Interviewer: The target is a HigA family addiction module antidote protein from Acidaminococcus. Where does the nanobody sit on it?

Designer: On a mostly helical surface that also takes in a loop and a bit of strand. The structures and binding effects here are all computed predictions, not measurements.

Interviewer: The target sequence is: MSNTIVYEDGTAFHPGSYLEDLLDDWQMTPAQFAHKLGKPLETVDQLLAGEIPVDLELASKLEEATEISAAAWLNLQFMFDEKVEAHKK

The starting nanobody is: ELQLVESGGGLVQAGGSLTVSCAASGDVSSINVLGWSRQAPGKERELVAEITNEELILYADTVKGRFTISRDNAKNTLYLQMNSLKPEDTAMYYCAAYEFDVYRIYKHWGQGTQVTVSG

This is the structural model for those sequences.
């Protein structure tokens, strides 16, 4: 699963795409981030790949690890879900 | 450029109420999340409340049931109604905004407004 889905009328960006950019800016590996987040590497890999949603618990962990608020992470997930829902048949 | 200006702080007695406001101006079209944080002397800044464009609202446990966040989109103004104030609510209250661009998250801060709760 990609963390970005391209539609004819726009693109859906999973929160993992924003996390990917942050880790690139910080030159931090997924393994290093998993340690900082307090989650298994597999969870971070799935998040970066857009394979799991950000729920409240994960958003709280992300807030502590990134200093970007849980509400911001949840809003990114909501925006992604809204875009995906708009393109269901 | 986005600017955030807080107002409404002041001195209030314990058990009292106060509303603080945050006026957003400039490039407001890209704001996705607005919120309040506070910093008491000698302590780290802590999140108080946030509201998203989709009306999702989150509060810190320490203020739930006492504080209410709201926004007026026509005025680009964020409010925090603070009731049942306690001395431990004394802090500089900061407005913050998140804007999301392609893969980028930007956070903006206001200058703060002081709330002092005595008694």
């Amino acid at each position: 699963m990609s963390n970005t889905i391209v539609y004819e009328d726009g693109t859906a960006f999973h929160p993992g795409s924003y996390l990917e950019d942050l880790l690139d800016d910080w030159q931090m590996t997924p393994a290093q981030f998993a340690h900082k987040l307090g989650k298994p590497l597999e969870t971070v890999d799935q998040l970066l790949a857009g394979e799991i949603p950000v729920d409240l618990e994960l958003a709280s962990k992300l807030e502590e690890a990134t200093e970007i608020s849980a509400a911001a992470w949840l809003n990114l997930q909501f925006m992604f879900d809204e875009k995906v829902e708009a393109h269901k048949k | 450029e986005l600017q955030l200006v807080e107002s409404g702080g002041g001195l209030v007695q314990a058990g009292g109420s106060l509303t603080v406001s945050c006026a957003a101006s400039g490039d407001v079209s890209s704001i996705n999340v607005l919120g309040w944080s506070r910093q008491a002397p000698g302590k780290e800044r802590e999140l108080v409340a946030e509201i998203t464009n989709e009306e999702l609202i989150l509060y810190a446990d320490t203020v739930k049931g006492r504080f209410t966040i709201s926004r007026d989109n026509a005025k680009n103004t964020l409010y925090l109604q603070m009731n049942s104030l306690k001395p431990e609510d004394t802090a500089m209250y900061y407005c913050a905004a998140y804007e999301f661009d392609v893969y980028r998250i930007y956070k903006h801060w206001g200058q703060g407004t002081q709330v002092t709760v005595s008694g």

Numbering runs sequentially along each chain, without an antibody scheme, and each mutant faces the incumbent, the best design so far.

In the binder's CDR3, Y98 rests against target I68, S69 and A72 and hydrogen-bonds to the S69 backbone. True or false: with Y98K, the binder no longer binds as well.

Designer: True, it is predicted to bind far less well, and no reliable pose emerges. Lysine probably cannot replace the ring's packing, and it brings a charge into a snug spot.

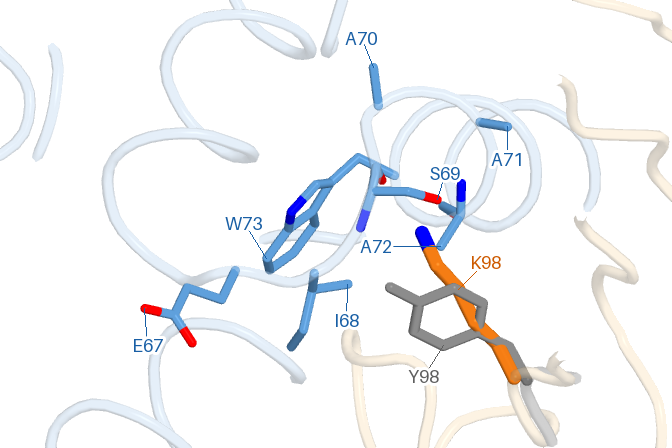
Y98K laid onto the earlier pose beside target residues E67 to W73, with the old side chain gray, the new one orange and the target's residues blue. Throughout, dashed lines are the polar contacts of just the one model drawn; some don't hold up in repeat predictions, and the text doesn't count them.

Interviewer: R104 in CDR3 touches target D21 and forms salt bridges with D21 and D25. Would R104K help or hurt?

Designer: It helps greatly in the prediction, and this mutant becomes the incumbent. Lysine keeps the same contact and both salt bridges, so the contacts alone don't explain the gain.

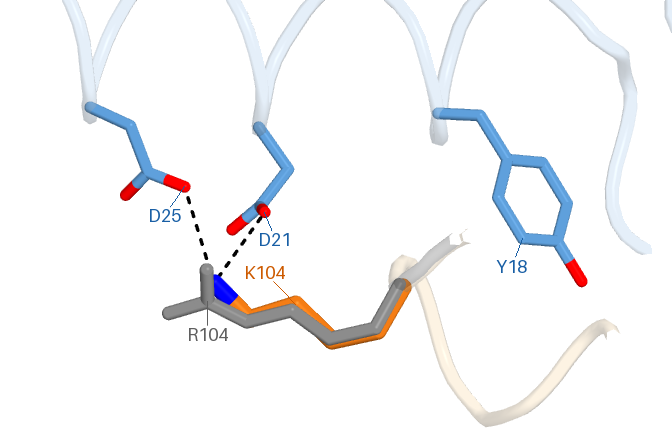
R104K with target Y18, D21 and D25.

Interviewer: L56 in CDR2 leans on target L74. Does L56F make the binder stickier?

Designer: No, less sticky, as modelled. Phenylalanine still meets L74 but finds no new partner, so its bulk may simply fit less comfortably.

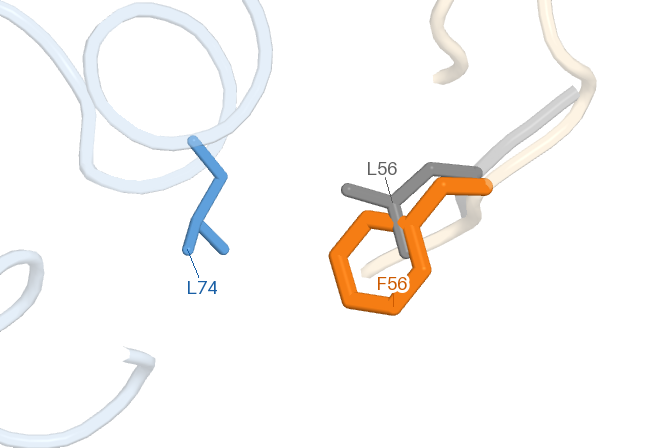
L56F with target L74.

Interviewer: F100 in CDR3 lies across target Y18, A72, N75, L76 and M79. What happens to binding with F100I?

Designer: Predicted binding decreases. Isoleucine keeps Y18, L76 and M79 but loses A72 and N75, apparently covering less of the patch than the ring does.

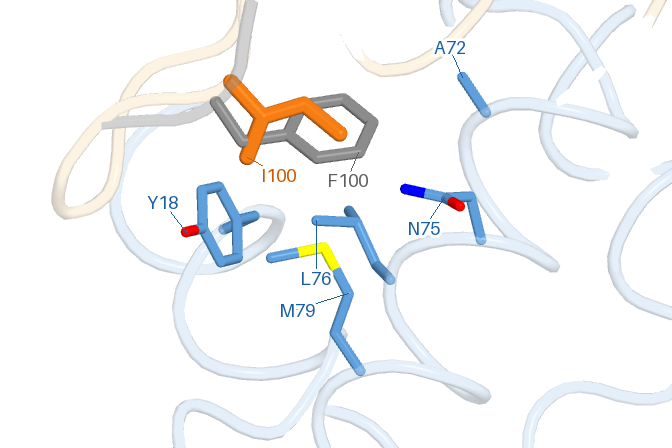
F100I with target Y18, A72, N75, L76 and M79.

Interviewer: Y103 in CDR3 contacts target F13, S17 and D21. True or false: Y103V weakens binding.

Designer: False, it is predicted to bind about as well, and the incumbent stays. Valine keeps those partners and adds target Y18, whose hydrogen bond to the binder backbone shifts from D101 to V102. The aromatic ring seems dispensable here.

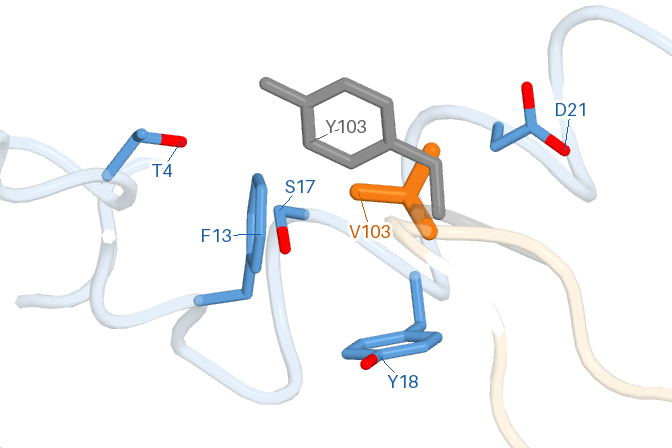
Y103V with target F13, S17, Y18 and D21.

Interviewer: I105 in CDR3 nestles among target Y18, I68 and L76. Would I105F help or hurt?

Designer: It hurts predicted binding badly. There is no dependable pose to inspect, but the ring is probably too large for this hydrophobic recess.

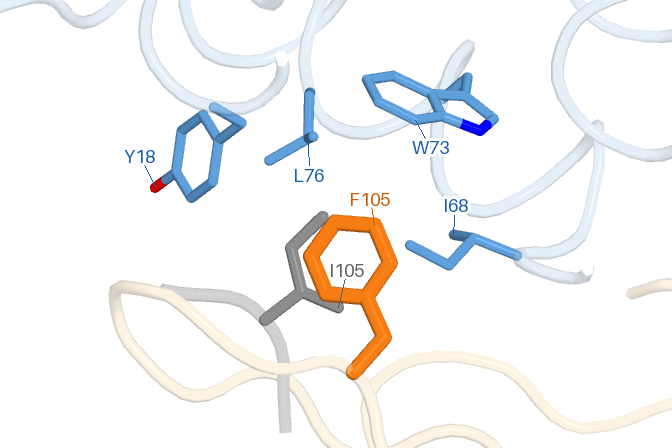
I105F with target Y18, I68, W73 and L76.

Interviewer: V33 in CDR1 sits against target A71 and N75. Does V33H make the binder stickier?

Designer: No, it is predicted to be far less sticky, with no convincing placement on the target. A larger, polar ring may not fit so close to the helix.

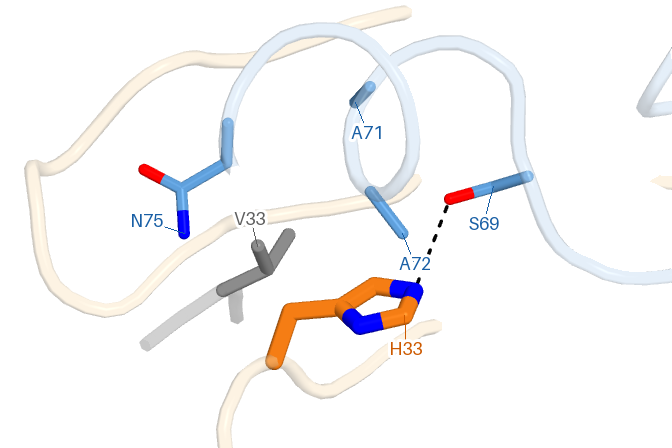
V33H with target S69, A71, A72 and N75.

Interviewer: Suppose Y103Q replaces the tyrosine lying against target F13, S17 and D21. What happens to binding?

Designer: Computed binding decreases. Glutamine retains only S17, and the backbone hydrogen bond to target Y18 moves from binder D101 to V102. It seems to give up packing with nothing to compensate.

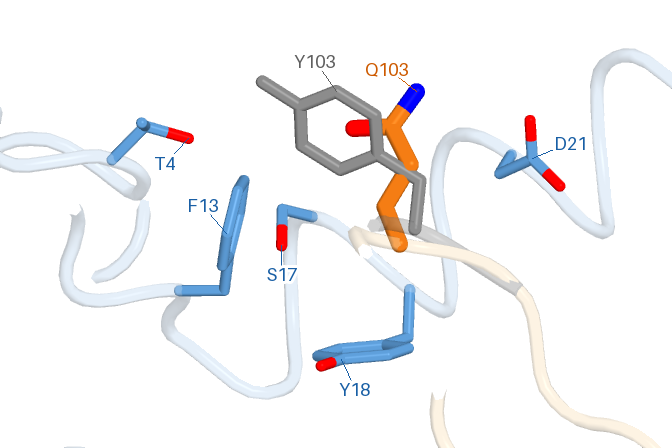
Y103Q with target F13, S17, Y18 and D21.

Interviewer: Y103R puts a positive charge where that tyrosine meets target F13, S17 and D21. True or false: it binds less well than the incumbent.

Designer: False, predicted binding is about level, so tyrosine stays. Arginine keeps those contacts, hydrogen-bonds to the target's S17 backbone and forms salt bridges with its E20 and D21. However, binder K104 stops packing against D21, and the bond to target Y18 again passes from binder D101 to V102. Gains and losses may cancel.

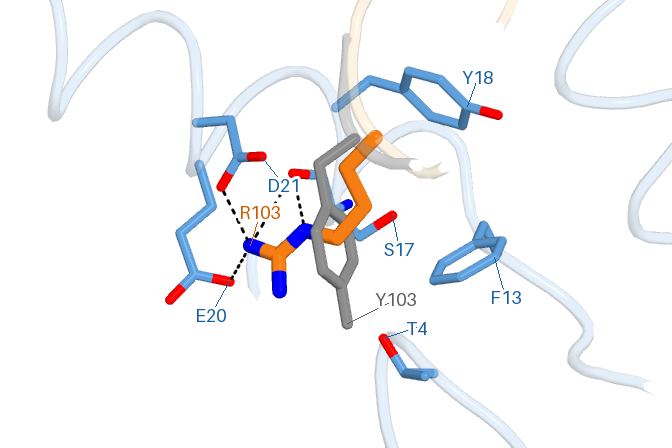
Y103R with target F13, S17, Y18, E20 and D21.

Interviewer: V102 in CDR3 touches target F13. Would V102G help or hurt?

Designer: It hurts, by prediction. Glycine takes over the backbone hydrogen bond to target Y18 from binder D101, but the F13 contact is gone. Lost hydrophobic packing and a floppier loop are plausible causes.

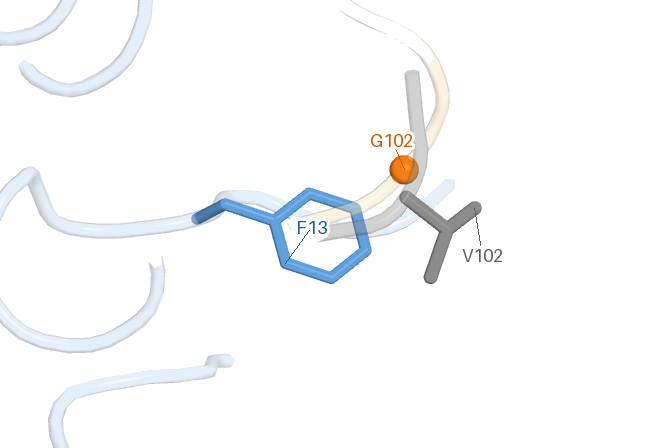
V102G with target F13.

Interviewer: I105L rearranges the side chain tucked against target Y18, I68 and L76. Is this mutant stickier?

Designer: No, much less sticky in the model. Leucine reaches Y18 and L76 but misses I68. Taken with the phenylalanine result, this suggests that the recess needs isoleucine's shape as well as its hydrophobicity.

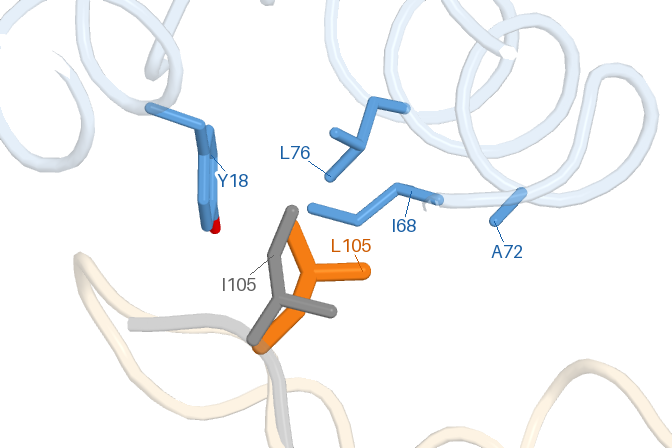
I105L with target Y18, I68, A72 and L76.

Interviewer: Y98M removes the tyrosine that contacts target I68, S69 and A72 and bonds to the S69 backbone. What happens to binding?

Designer: Predicted binding drops sharply, leaving no trustworthy pose. Methionine is uncharged, so the problem it shares with lysine is probably the missing ring and hydroxyl.

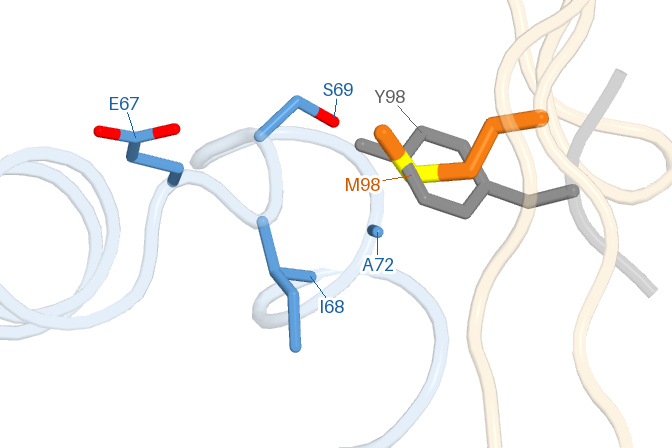
Y98M with target E67, I68, S69 and A72.

Interviewer: F100D puts an acid where the ring covers target Y18, A72, N75, L76 and M79. True or false: binding weakens.

Designer: True, it is predicted to be far weaker, and the complex is uncertain. A short, charged side chain would likely be costly to bury in this largely nonpolar patch.

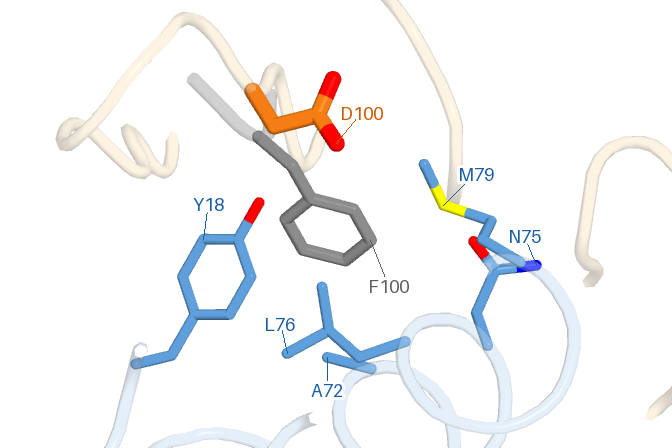
F100D laid onto the earlier pose, with target Y18, A72, N75, L76 and M79.

Interviewer: Would F100L, exchanging the ring on that same patch for leucine, help or hurt?

Designer: It hurts modelled binding severely and gives no reliable pose. Losing the broad ring probably matters, though the contacts cannot tell us why leucine fares worse than isoleucine.

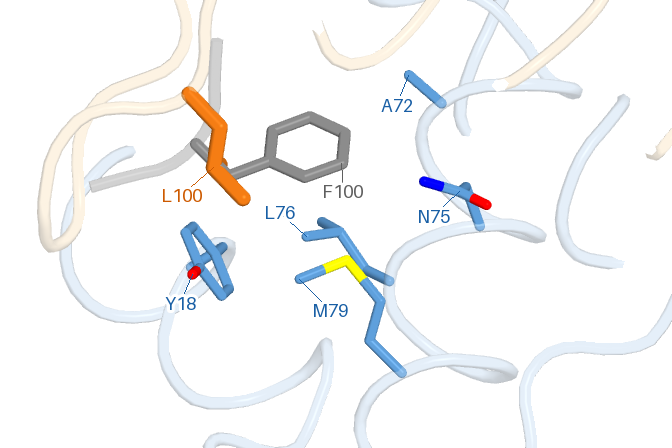
F100L with target Y18, A72, N75, L76 and M79.

Interviewer: Does Y103K, replacing the tyrosine beside target F13, S17 and D21, make the binder stickier?

Designer: No, about equally sticky in the prediction, and the incumbent holds. Lysine touches F13 and S17 but forms no salt bridge, and binder D101 loses its backbone bond to target Y18. Positive charge alone seems to add little here.

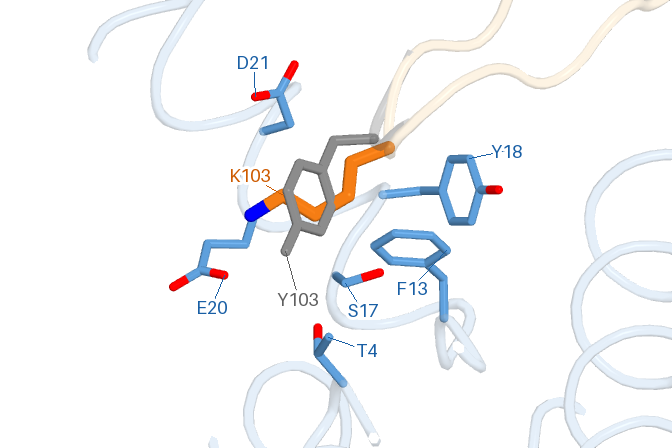
Y103K with target F13, S17, Y18, E20 and D21.

Interviewer: What happens to binding with Y103P, which puts proline in place of that tyrosine against target F13, S17 and D21?

Designer: Predicted binding increases, and Y103P joins R104K in the incumbent. Proline touches only D21, while binder V102 gains packing against target Y18 and binder D101 loses its bond to it. Glutamine also sheds contacts yet does worse, so proline may compensate by holding the loop in a favorable shape.

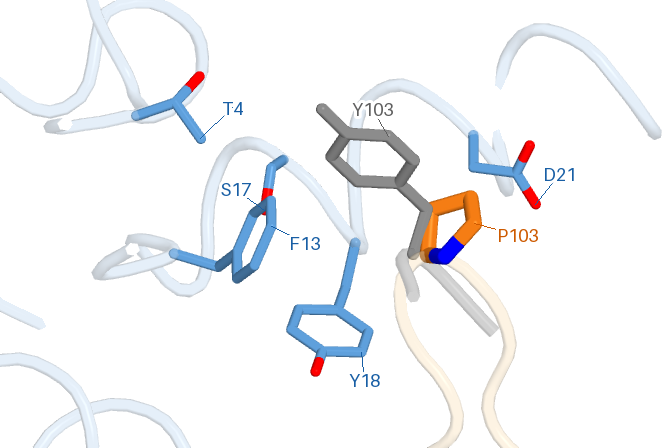
Y103P with target F13, S17, Y18 and D21.

Interviewer: Binder F100 still spans target Y18, A72, N75, L76 and M79. True or false: F100M binds less well than this incumbent.

Designer: True, as predicted by the model. Methionine holds A72, N75 and L76 but lets go of Y18 and M79. Like isoleucine, it appears to cover only part of what the ring reaches.

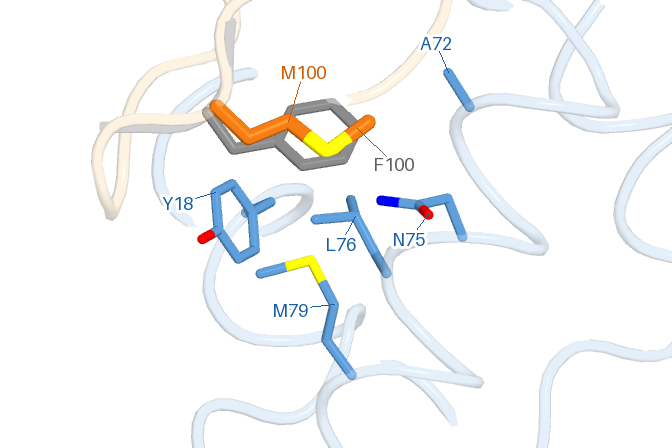
F100M with target Y18, A72, N75, L76 and M79.

Interviewer: Binder V33 now contacts target A71, A72 and N75. Would V33N help or hurt?

Designer: It hurts computed binding greatly. Asparagine hydrogen-bonds to N75 and the A71 backbone, but valine's packing is lost. Those bonds may not repay the cost of stripping water from a polar group, a cost histidine could also face.

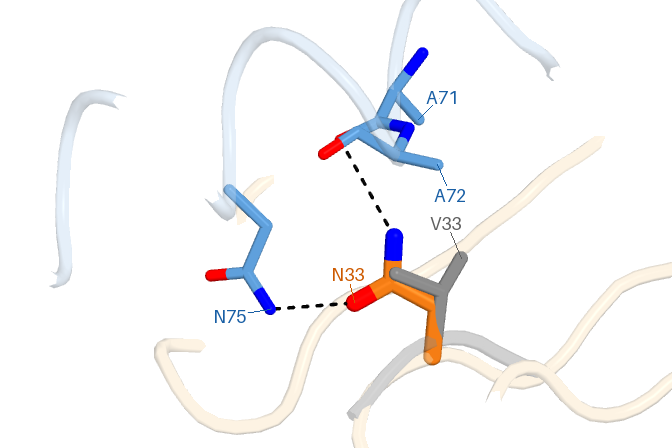
V33N with target A71, A72 and N75.

Interviewer: E54 in CDR2 rests on target F78. Does E54N make the binder stickier?

Designer: Yes, it is predicted to be stickier, and the mutation is kept. Asparagine stays against F78 and hydrogen-bonds to target N75, which also gains a bond from binder N53. The shorter, neutral amide probably lets this small network form.

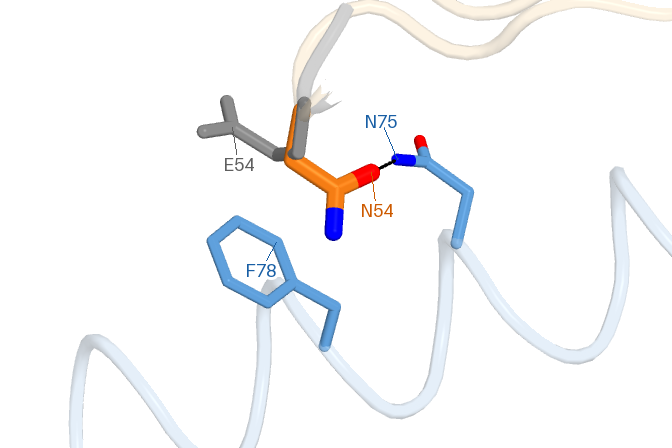
E54N with target N75 and F78.

Interviewer: Which design comes out best overall?

Designer: The one carrying R104K, Y103P and E54N. It has a confidently modelled interface and is predicted to bind far better than the start.

Its sequence is: ELQLVESGGGLVQAGGSLTVSCAASGDVSSINVLGWSRQAPGKERELVAEITNNELILYADTVKGRFTISRDNAKNTLYLQMNSLKPEDTAMYYCAAYEFDVPKIYKHWGQGTQVTVSG

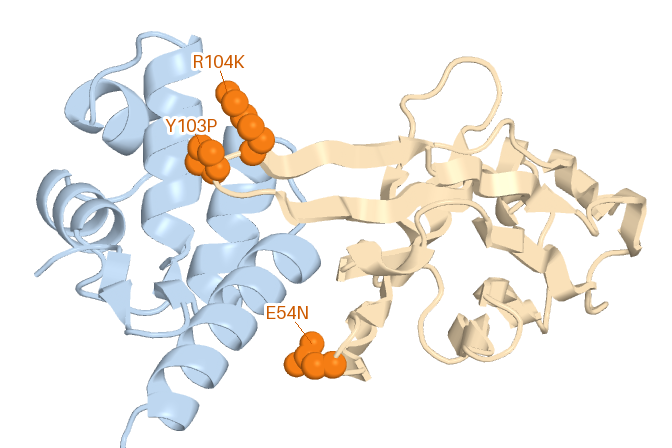
The whole final complex, with the target pale blue, the binder pale orange and the side chains changed by E54N, Y103P and R104K as orange spheres.

Interviewer: So what does this target want from a binder?

Designer: The predictions favor a closely fitted hydrophobic core. That means tyrosine at binder position 98 to pack on the target's I68 and S69 loop and bond to its backbone, phenylalanine at 100 to span target Y18 and the helix from A72 to M79, and isoleucine at 105 against target Y18 and I68. Modest aliphatic side chains suit the surroundings: valine at 33 by target A72 and N75, leucine at 56 on target L74, and valine at 102 on target F13 and Y18.

Around that core, they favor lysine at 104 facing target D21 and D25, and asparagine at 54 bonding to target N75. Position 103 tolerates several side chains, with proline best and glutamine a step down.

They argue against extra bulk at 56 or 105, polar residues at 33, glycine at 102 and losing the rings at 98 or 100. Even isoleucine to leucine is costly at 105, and added hydrogen bonds or salt bridges do not by themselves ensure better predicted binding.